# Reshaping a nanobody against a DUF4242 protein

The target is a small DUF4242 domain-containing protein from Bacillales. The site in question spans several beta strands rich in aromatic residues, along with neighbouring helices and loops that carry many acidic side chains.

Target sequence: MPIYYFTFDAIPFSDNPEKKDCAGAYVCCWVDSIDVNFALAKAKGYMNSEGWEVIKVEEQFIATREQYEDDPENEDALECYDEAVSEGESAIFYIWPYDD

Starting nanobody sequence: ELQLVESGGGLVQAGGSLTVSCAASGFTFSSYAMGWSRQAPGKERELVAGILPLGFTFYADTVKGRFTISRDNAKNTLYLQMNSLKPEDTAMYYCARMPLISPKNPDGAFYWGQGTQVTVSG

Predicted complex (target, then binder):
Amino acid sequence: MPIYYFTFDAIPFSDNPEKKDCAGAYVCCWVDSIDVNFALAKAKGYMNSEGWEVIKVEEQFIATREQYEDDPENEDALECYDEAVSEGESAIFYIWPYDD
Amino acid sequence: ELQLVESGGGLVQAGGSLTVSCAASGFTFSSYAMGWSRQAPGKERELVAGILPLGFTFYADTVKGRFTISRDNAKNTLYLQMNSLKPEDTAMYYCARMPLISPKNPDGAFYWGQGTQVTVSG
């Protein structure tokens, strides 16, 4: 099963508890899927279930395990790749707060 | 202890170029998204550029095409190359470590350094 990778630009839904302190997030997302269209729908569904609206797809490609291996700086990404293989999806949210 | 130390600020003429740097210590630099914020006198702080651990970069509309963010993980150093500088780019520039939400290494804290002054005359 291919693993698709996306970088999303996302904002919190109005009922997301993070909205009051947050301008948005950039999200690195890995999903297993048979094609890119199903992969994108699955990844957006996952973002929505976490309380985030995807407003732009900044990057997309098929990820391989080899692109993360051999570099200890990619350990977190490799773990997310392997989690997507076993659980179907994985993500890391990098958040931009509005104010203190 | 976590430290972010900016350097490289100075006075430059409009249309000129300048690179500012941030030396990071006290954390695993390569695991965090990093950014540059700026604050001009009497204005709110704004995020002008960011870079994710996997290399994706993003910019405020006011600096797109003129500024380039980069990182050197071997040196624990973040950079901002500023070209085609305008007087409205005059500000204190702060290195920032972004919060992240991850099941394995959650860290909700936002940190920034003391800043380095960039002044564009002209």
């Amino acid at each position: 099963m291919p693993i698709y990778y996306f970088t999303f630009d996302a904002i919190p839904f109005s009922d997301n508890p993070e909205k009051k302190d947050c301008a948005g997030a950039y999200v690195c997302c890995w999903v297993d899927s048979i094609d890119v269209n199903f992969a994108l729908a699955k990844a957006k569904g996952y973002m929505n279930s976490e309380g985030w609206e995807v407003i732009k797809v900044e990057e997309q490609f098929i990820a391989t395990r080899e692109q993360y291996e051999d570099d200890p700086e990619n350990e977190d990404a490799l773990e997310c790749y392997d989690e997507a293989v076993s659980e179907g999806e994985s993500a890391i949210f990098y958040i931009w707060p509005y104010d203190d | 202890e976590l430290q972010l130390v900016e350097s490289g600020g100075g006075l430059v003429q409009a249309g000129g170029s300048l690179t500012v740097s941030c030396a990071a210590s006290g954390f695993t630099f390569s695991s965090y998204a990093m950014g540059w914020s700026r604050q001009a006198p009497g204005k709110e702080r704004e995020l002008v550029a960011g870079i994710l651990p996997l290399g994706f970069t993003f910019y405020a509309d006011t600096v797109k095409g003129r500024f380039t963010i980069s990182r050197d993980n071997a040196k624990n150093t973040l950079y901002l190359q500023m070209n085609s500088l305008k007087p409205e780019d005059t500000a204190m520039y702060y290195c920032a470590r972004m919060p992240l939400i991850s099941p394995k290494n959650p860290d909700g804290a936002f940190y920034w350094g003391q800043g380095t002054q960039v002044t564009v005359s002209g």

Every structure here is modelled, and the effect of each substitution is judged by computation rather than measured. Positions are counted sequentially along each chain, without an antibody numbering scheme. Substitutions are always in the nanobody, and each design is built on, and compared with, the best design so far.

## M to Q at position 98

M98, in the nanobody's CDR3 loop, rests against target W96. What happens with a polar side chain of similar length? Predicted affinity increases sharply, making this the best design so far. Q98 still meets target W96, and binder A33 now reaches it too. Glutamine's amide may suit the nearby target backbone, though the contacts hardly explain so large a gain.

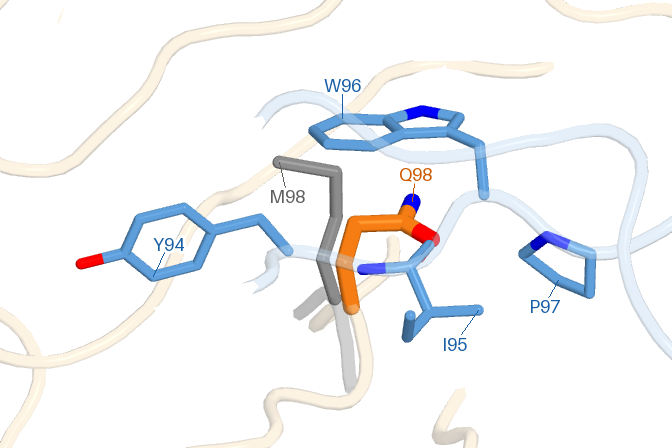
M to Q at position 98, with the old side chain gray, the new one orange, and target Y94, I95, W96 and P97 blue. Here and below, any dashes link polar atoms that lie close in one sampled model; only those that persist from model to model count as bonds in the text.

## L to W at position 100, I to F at position 101

Binder L100 touches target Y94, while I101 contacts target E18, F93 and I95 and forms a backbone hydrogen bond with F93. Do aromatic rings suit this stretch of CDR3? The design underperforms in silico and is set aside. The rings add contacts with target I92 and W52, but binder S102 leaves I92, and binder K104 switches its salt bridge from target E79 to E83. The extra bulk may displace the loop.

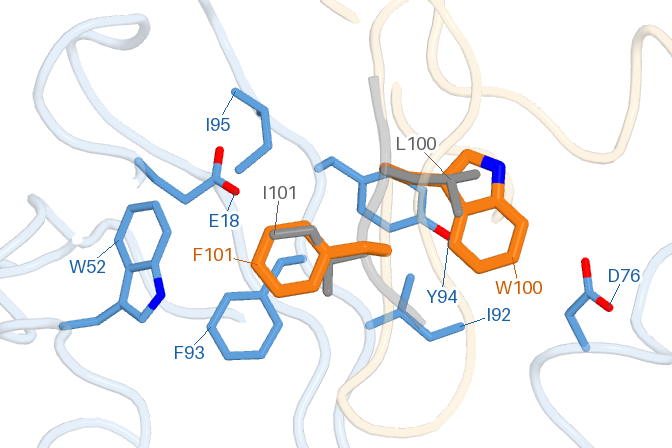
L to W at position 100 and I to F at position 101, near target W52, I92, F93 and Y94.

## L to M at position 100, K to N at position 104

Binder L100 lies on target Y94, and binder K104 forms a salt bridge with target E79. How do methionine and a neutral amide compare? The pair is predicted to improve binding, and both are carried forward. M100 stays on target Y94, and N104 hydrogen-bonds to target E79. Flexible methionine may settle more easily against the ring, but either substitution could be responsible.

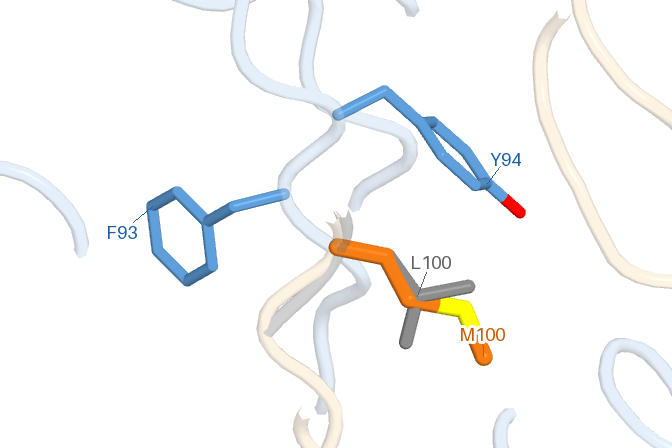
L to M at position 100, beside target F93 and Y94.

## Q to W at position 98

In the best design so far, Q98 touches target W96 and hydrogen-bonds to the backbone of target I95. Can tryptophan take its place? Predicted affinity decreases steeply, so glutamine stays. The new ring contacts target W96, but the hydrogen bond disappears, and binder A33 and L52 lose touch with W96. The space is probably too tight for it.

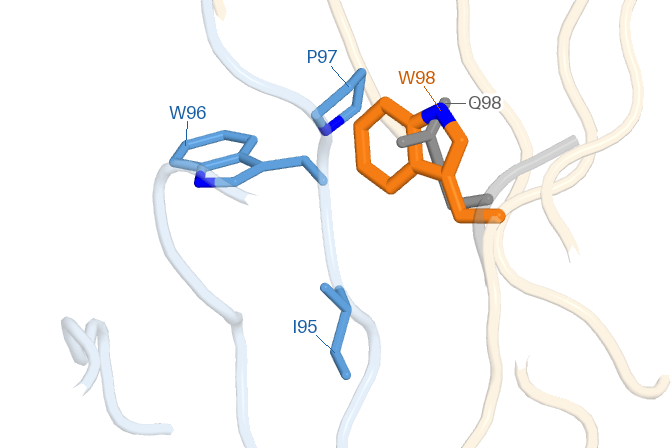
Q to W at position 98, with target I95, W96 and P97.

## Q to M at position 98, N to K at position 104

Binder Q98 and N104 hydrogen-bond to the target's I95 backbone and E79, respectively. What if both return to their starting identities? This design scores below the best so far and is dropped. Both hydrogen bonds go, and K104 only grazes target E79 and E83. The result fits the earlier preference for glutamine at 98, although lysine may contribute.

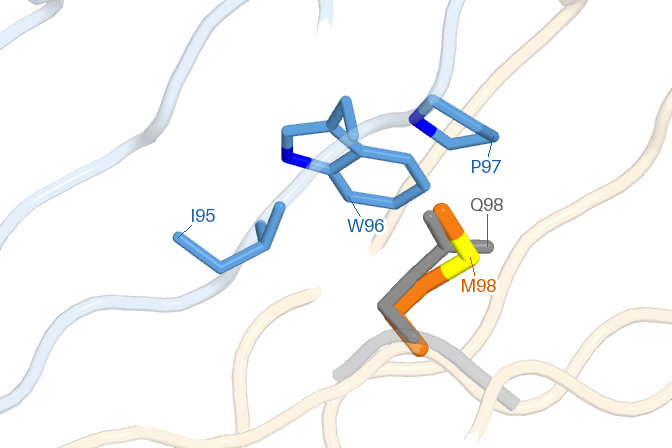
Q to M at position 98, next to target I95, W96 and P97.

## F to L at position 58

F58, in CDR2, sits against target Y26 and W96. Is a smaller hydrophobic residue enough? Leucine is predicted to impair binding severely, and F58 is retained. L58 reaches the same partners, while binder Q98 loses its hydrogen bond to target I95. A flat ring probably fits these aromatic neighbours more closely than a branched chain does.

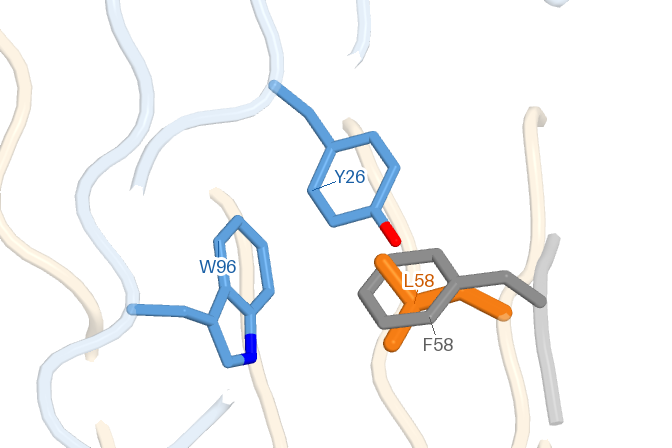
F to L at position 58, with target Y26 and W96.

## P to L at position 99

Binder P99 leans on target I95, and their backbones share a hydrogen bond. How does leucine fare here? Predicted affinity decreases, so the substitution is not kept. L99 preserves both interactions, but binder Q98 loses its hydrogen bond and binder I101 no longer nestles against target F93. A larger side chain may nudge its neighbours out of place.

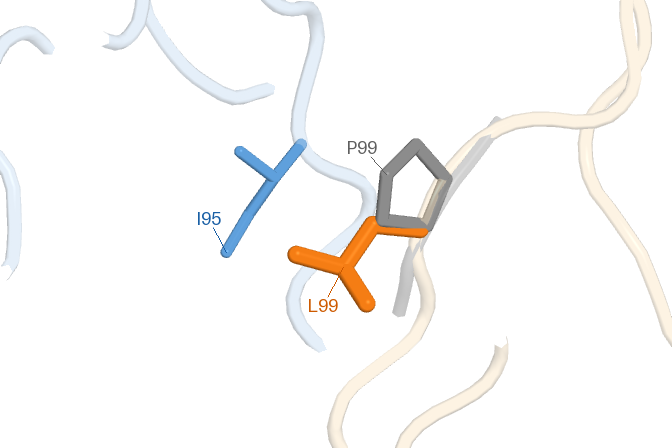
P to L at position 99, beside target I95.

## P to G at position 99, N to K at position 104, P to R at position 106

Binder P99 pairs with target I95, N104 hydrogen-bonds to target E79, and P106 has no lasting target contact. What comes of removing two prolines and adding two positive charges? The design outperforms its parent in silico and becomes the best so far.

G99 keeps the backbone bond, while K104 and R106 form salt bridges with target E79 and E18, respectively. Binder Q98 loses its hydrogen bond, so that bond appears dispensable. Charge pairing and a freer backbone are plausible reasons for the gain, but their contributions cannot be separated.

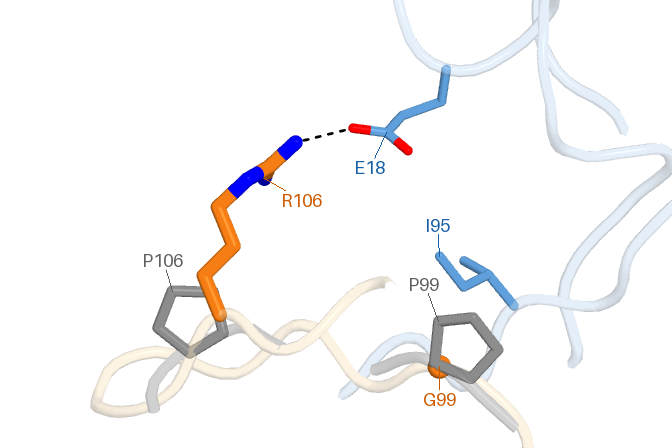
P to G at position 99 and P to R at position 106, with target I95 and E18.

## A to V at position 33, F to N at position 56

A33, in CDR1, touches target Y94, and F56, in CDR2, lies across target T7, Y26, E58 and E59. Can the first grow while the second turns small and polar? The design scores far below the best so far and is discarded. V33 still meets target Y94, but N56 has no stable partner, and binder L54 comes away from target Y5 and W30. Losing the ring is the likelier cause, though valine is not tested alone.

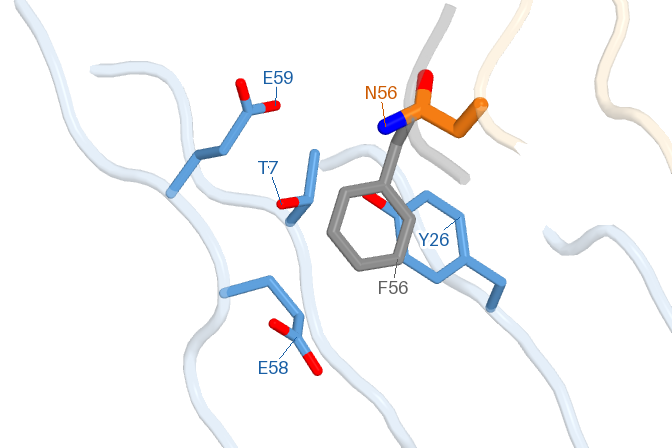
F to N at position 56, with target T7, Y26, E58 and E59.

## A to D at position 109

A109, in CDR3, makes no consistent contact with the target. Does a negative charge matter here? Predicted affinity is essentially unchanged, and alanine stays. D109 also finds no partner, which probably explains why this acidic target tolerates it.

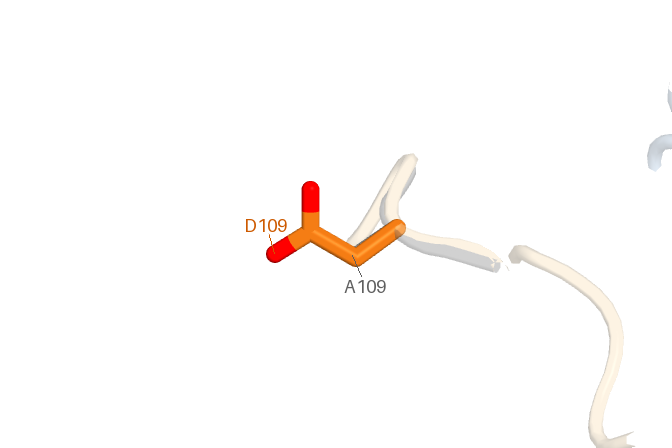
A to D at position 109, with no target residue close enough to draw.

## L to V at position 54, F to W at position 56, I to Q at position 101

Binder L54 tucks against target Y5, W30 and A77, F56 covers the patch around target Y26, and I101 bonds to the backbone of target F93. What does changing all three do? Predicted affinity decreases greatly, and none is kept. V54 trades leucine's partners for target C28, whereas W56 and Q101 preserve the earlier contacts. Valine may be too short, although the other substitutions could carry costs too.

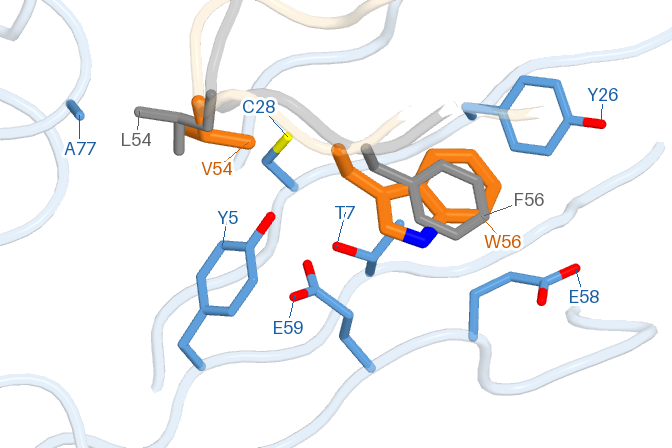
L to V at position 54 and F to W at position 56, among target Y5, T7, Y26, C28 and A77.

## I to S at position 101, P to R at position 103, K to R at position 104

Binder I101 pairs with the backbone of target F93, P103 touches target C80 and E83, and K104 bridges to target E79. How does a more polar, more positive loop perform? It underperforms in silico and is left behind. S101 keeps the backbone bond, R103 forms salt bridges with target E83 and E89, and R104 with target E79 and E83. These contacts do not explain the decline, though exposed salt bridges often add little and may not offset lost hydrophobic surface.

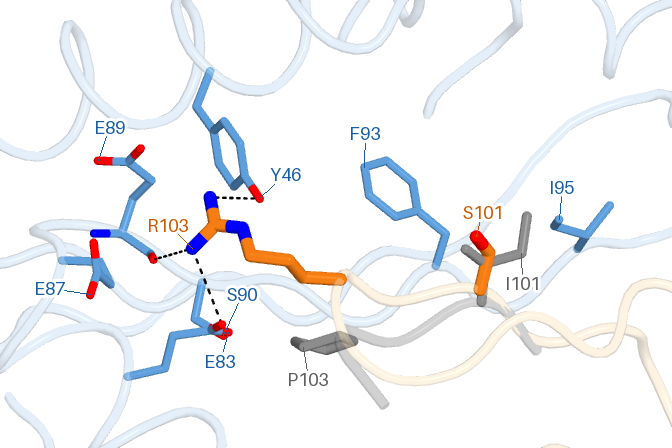
I to S at position 101 and P to R at position 103, near target E83, E89, F93 and I95.

## F to D at position 56

Binder F56 spans target T7, Y26, E58 and E59. Can aspartate stand in for it? The substitution is predicted to impair binding heavily, so phenylalanine remains. D56 gives up the ring's packing and brings a negative charge close to target E59, while binder F58 loses target W96. Lost packing and repulsion probably act together.

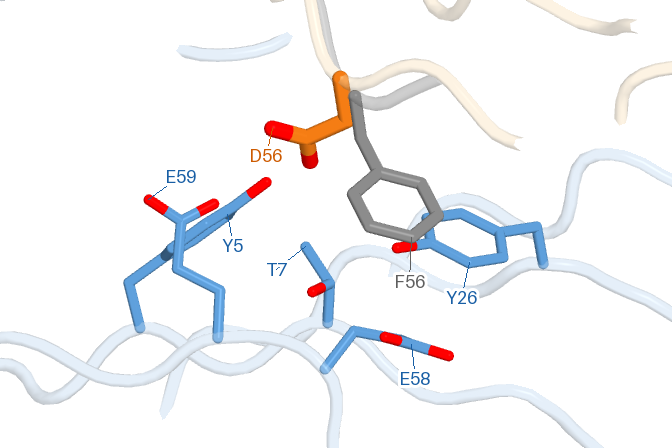
F to D at position 56, with target T7, Y26, E58 and E59.

## F to G at position 110

F110, late in CDR3, contacts target I95, W96 and P97. What happens without its side chain? The design scores below the best so far, and F110 stays. G110 makes no lasting contact, and binder R106 loses its salt bridge to target E18. The ring may both cover the target and steady the loop.

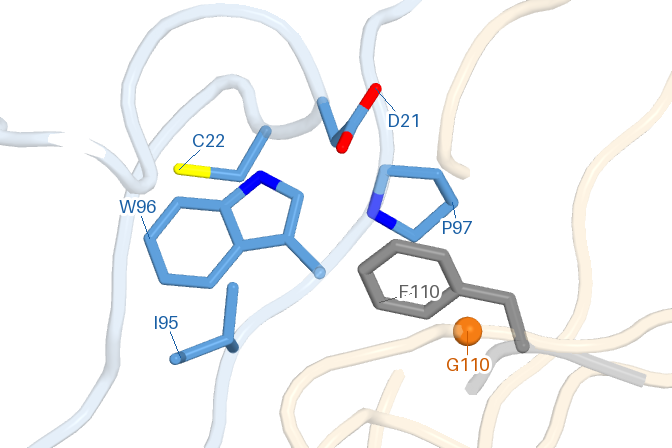
F to G at position 110, near target I95, W96 and P97.

## P to L at position 103

Binder P103 rests on C80 and E83 in a target helix. Does leucine make a difference? The two designs score about level, and proline is kept. L103 only brushes target E83, suggesting that close packing here contributes little.

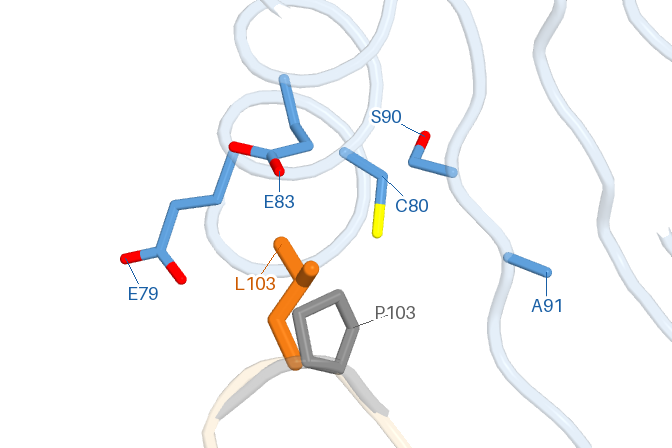
P to L at position 103, beside target E79, C80 and E83.

## Q to G at position 98, I to W at position 101, R to P at position 106

Binder Q98 touches target W96, I101 bonds to the backbone of target F93, and R106 pairs with target E18. How does this redistribution of bulk and charge fare? Predicted affinity decreases, and the best design so far stands. W101 adds packing against target F93, but G98 scarcely reaches the target, the E18 salt bridge is gone, and binder P103 leaves the helix. Those losses plausibly outweigh the added contact, with no single substitution clearly to blame.

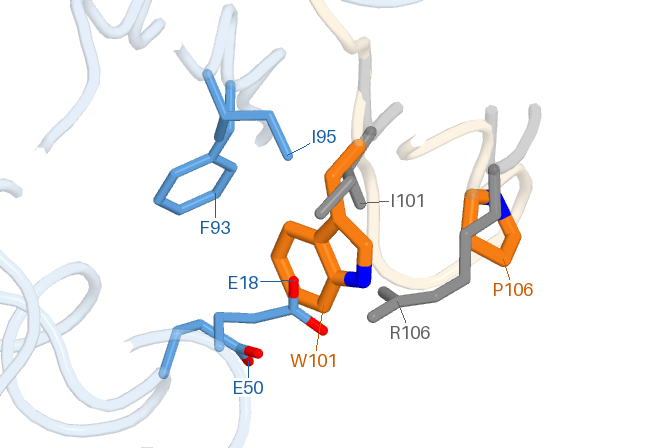
I to W at position 101 and R to P at position 106, with target E18, F93 and I95.

## S to A at position 30

S30, in CDR1, lies against target E73. Does its hydroxyl group count? Predicted affinity holds roughly steady, and serine is retained. A30 makes the same contact, so the hydroxyl seems unimportant.

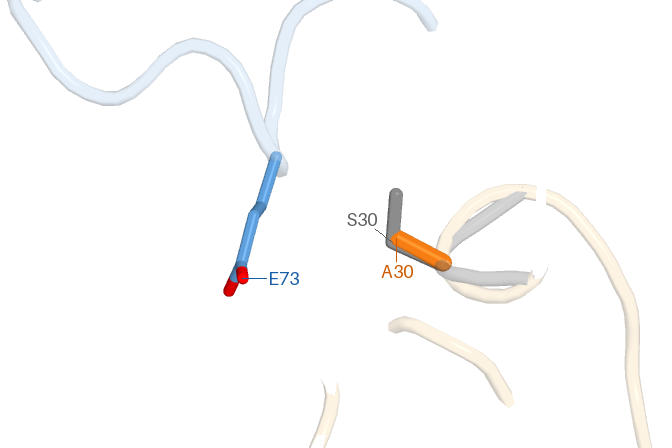
S to A at position 30, beside target E73.

## G to W at position 50, L to K at position 54, Q to W at position 98

Binder G50 skims target W96, Q98 rests against that same ring, and L54 meets target Y5, W30 and A77. What do two tryptophans and a lysine bring? The design underperforms by a wide margin in silico and is not adopted. Both tryptophans contact target W96, but K54 exchanges leucine's hydrophobic partners for a hydrogen bond to target N74. Tryptophan at 98 was already costly alone, and a charge at 54 may add to the penalty.

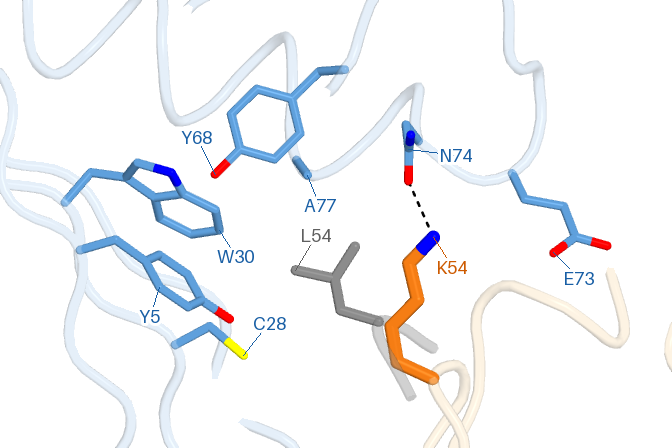
L to K at position 54, among target Y5, W30, N74 and A77.

## What this target wants from a binder

The best design overall scores far above the start, with a confidently predicted interface. It carries M to Q at position 98, P to G at position 99, L to M at position 100 and P to R at position 106. Position 104 ends as the original lysine.

Final nanobody sequence: ELQLVESGGGLVQAGGSLTVSCAASGFTFSSYAMGWSRQAPGKERELVAGILPLGFTFYADTVKGRFTISRDNAKNTLYLQMNSLKPEDTAMYYCARQGMISPKNRDGAFYWGQGTQVTVSG

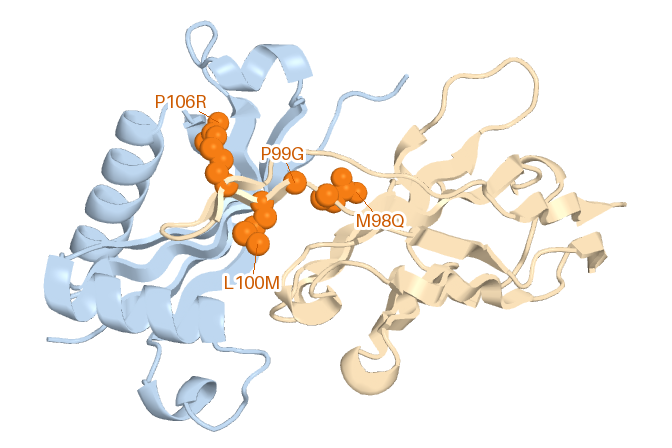
The final complex, with the target pale blue, the nanobody pale orange and the side chains that differ from the start as orange spheres.

The predictions favor a hydrophobic CDR2 against the target's strands. Binder F56 covers the patch around target Y26, and binder F58 meets target Y26 and W96. Leucine at 54 appears to suit target Y5 and W30, though its replacements come only in combinations.

In CDR3, they favor glutamine at 98 beside target W96, phenylalanine at 110, and a loop whose backbone pairs with target F93 and I95. Binder G99 and M100, with K104 and R106 facing target E79 and E18, belong to the preferred combination without earning individual credit. Binder positions 30, 103 and 109 tolerate the single substitutions tried.

The modelled results argue against tryptophan at binder position 98, leucine at 99, paired aromatics at 100 and 101, an acid at 56, and removing the rings at 58 or 110. Extra contacts and salt bridges do not by themselves raise predicted affinity.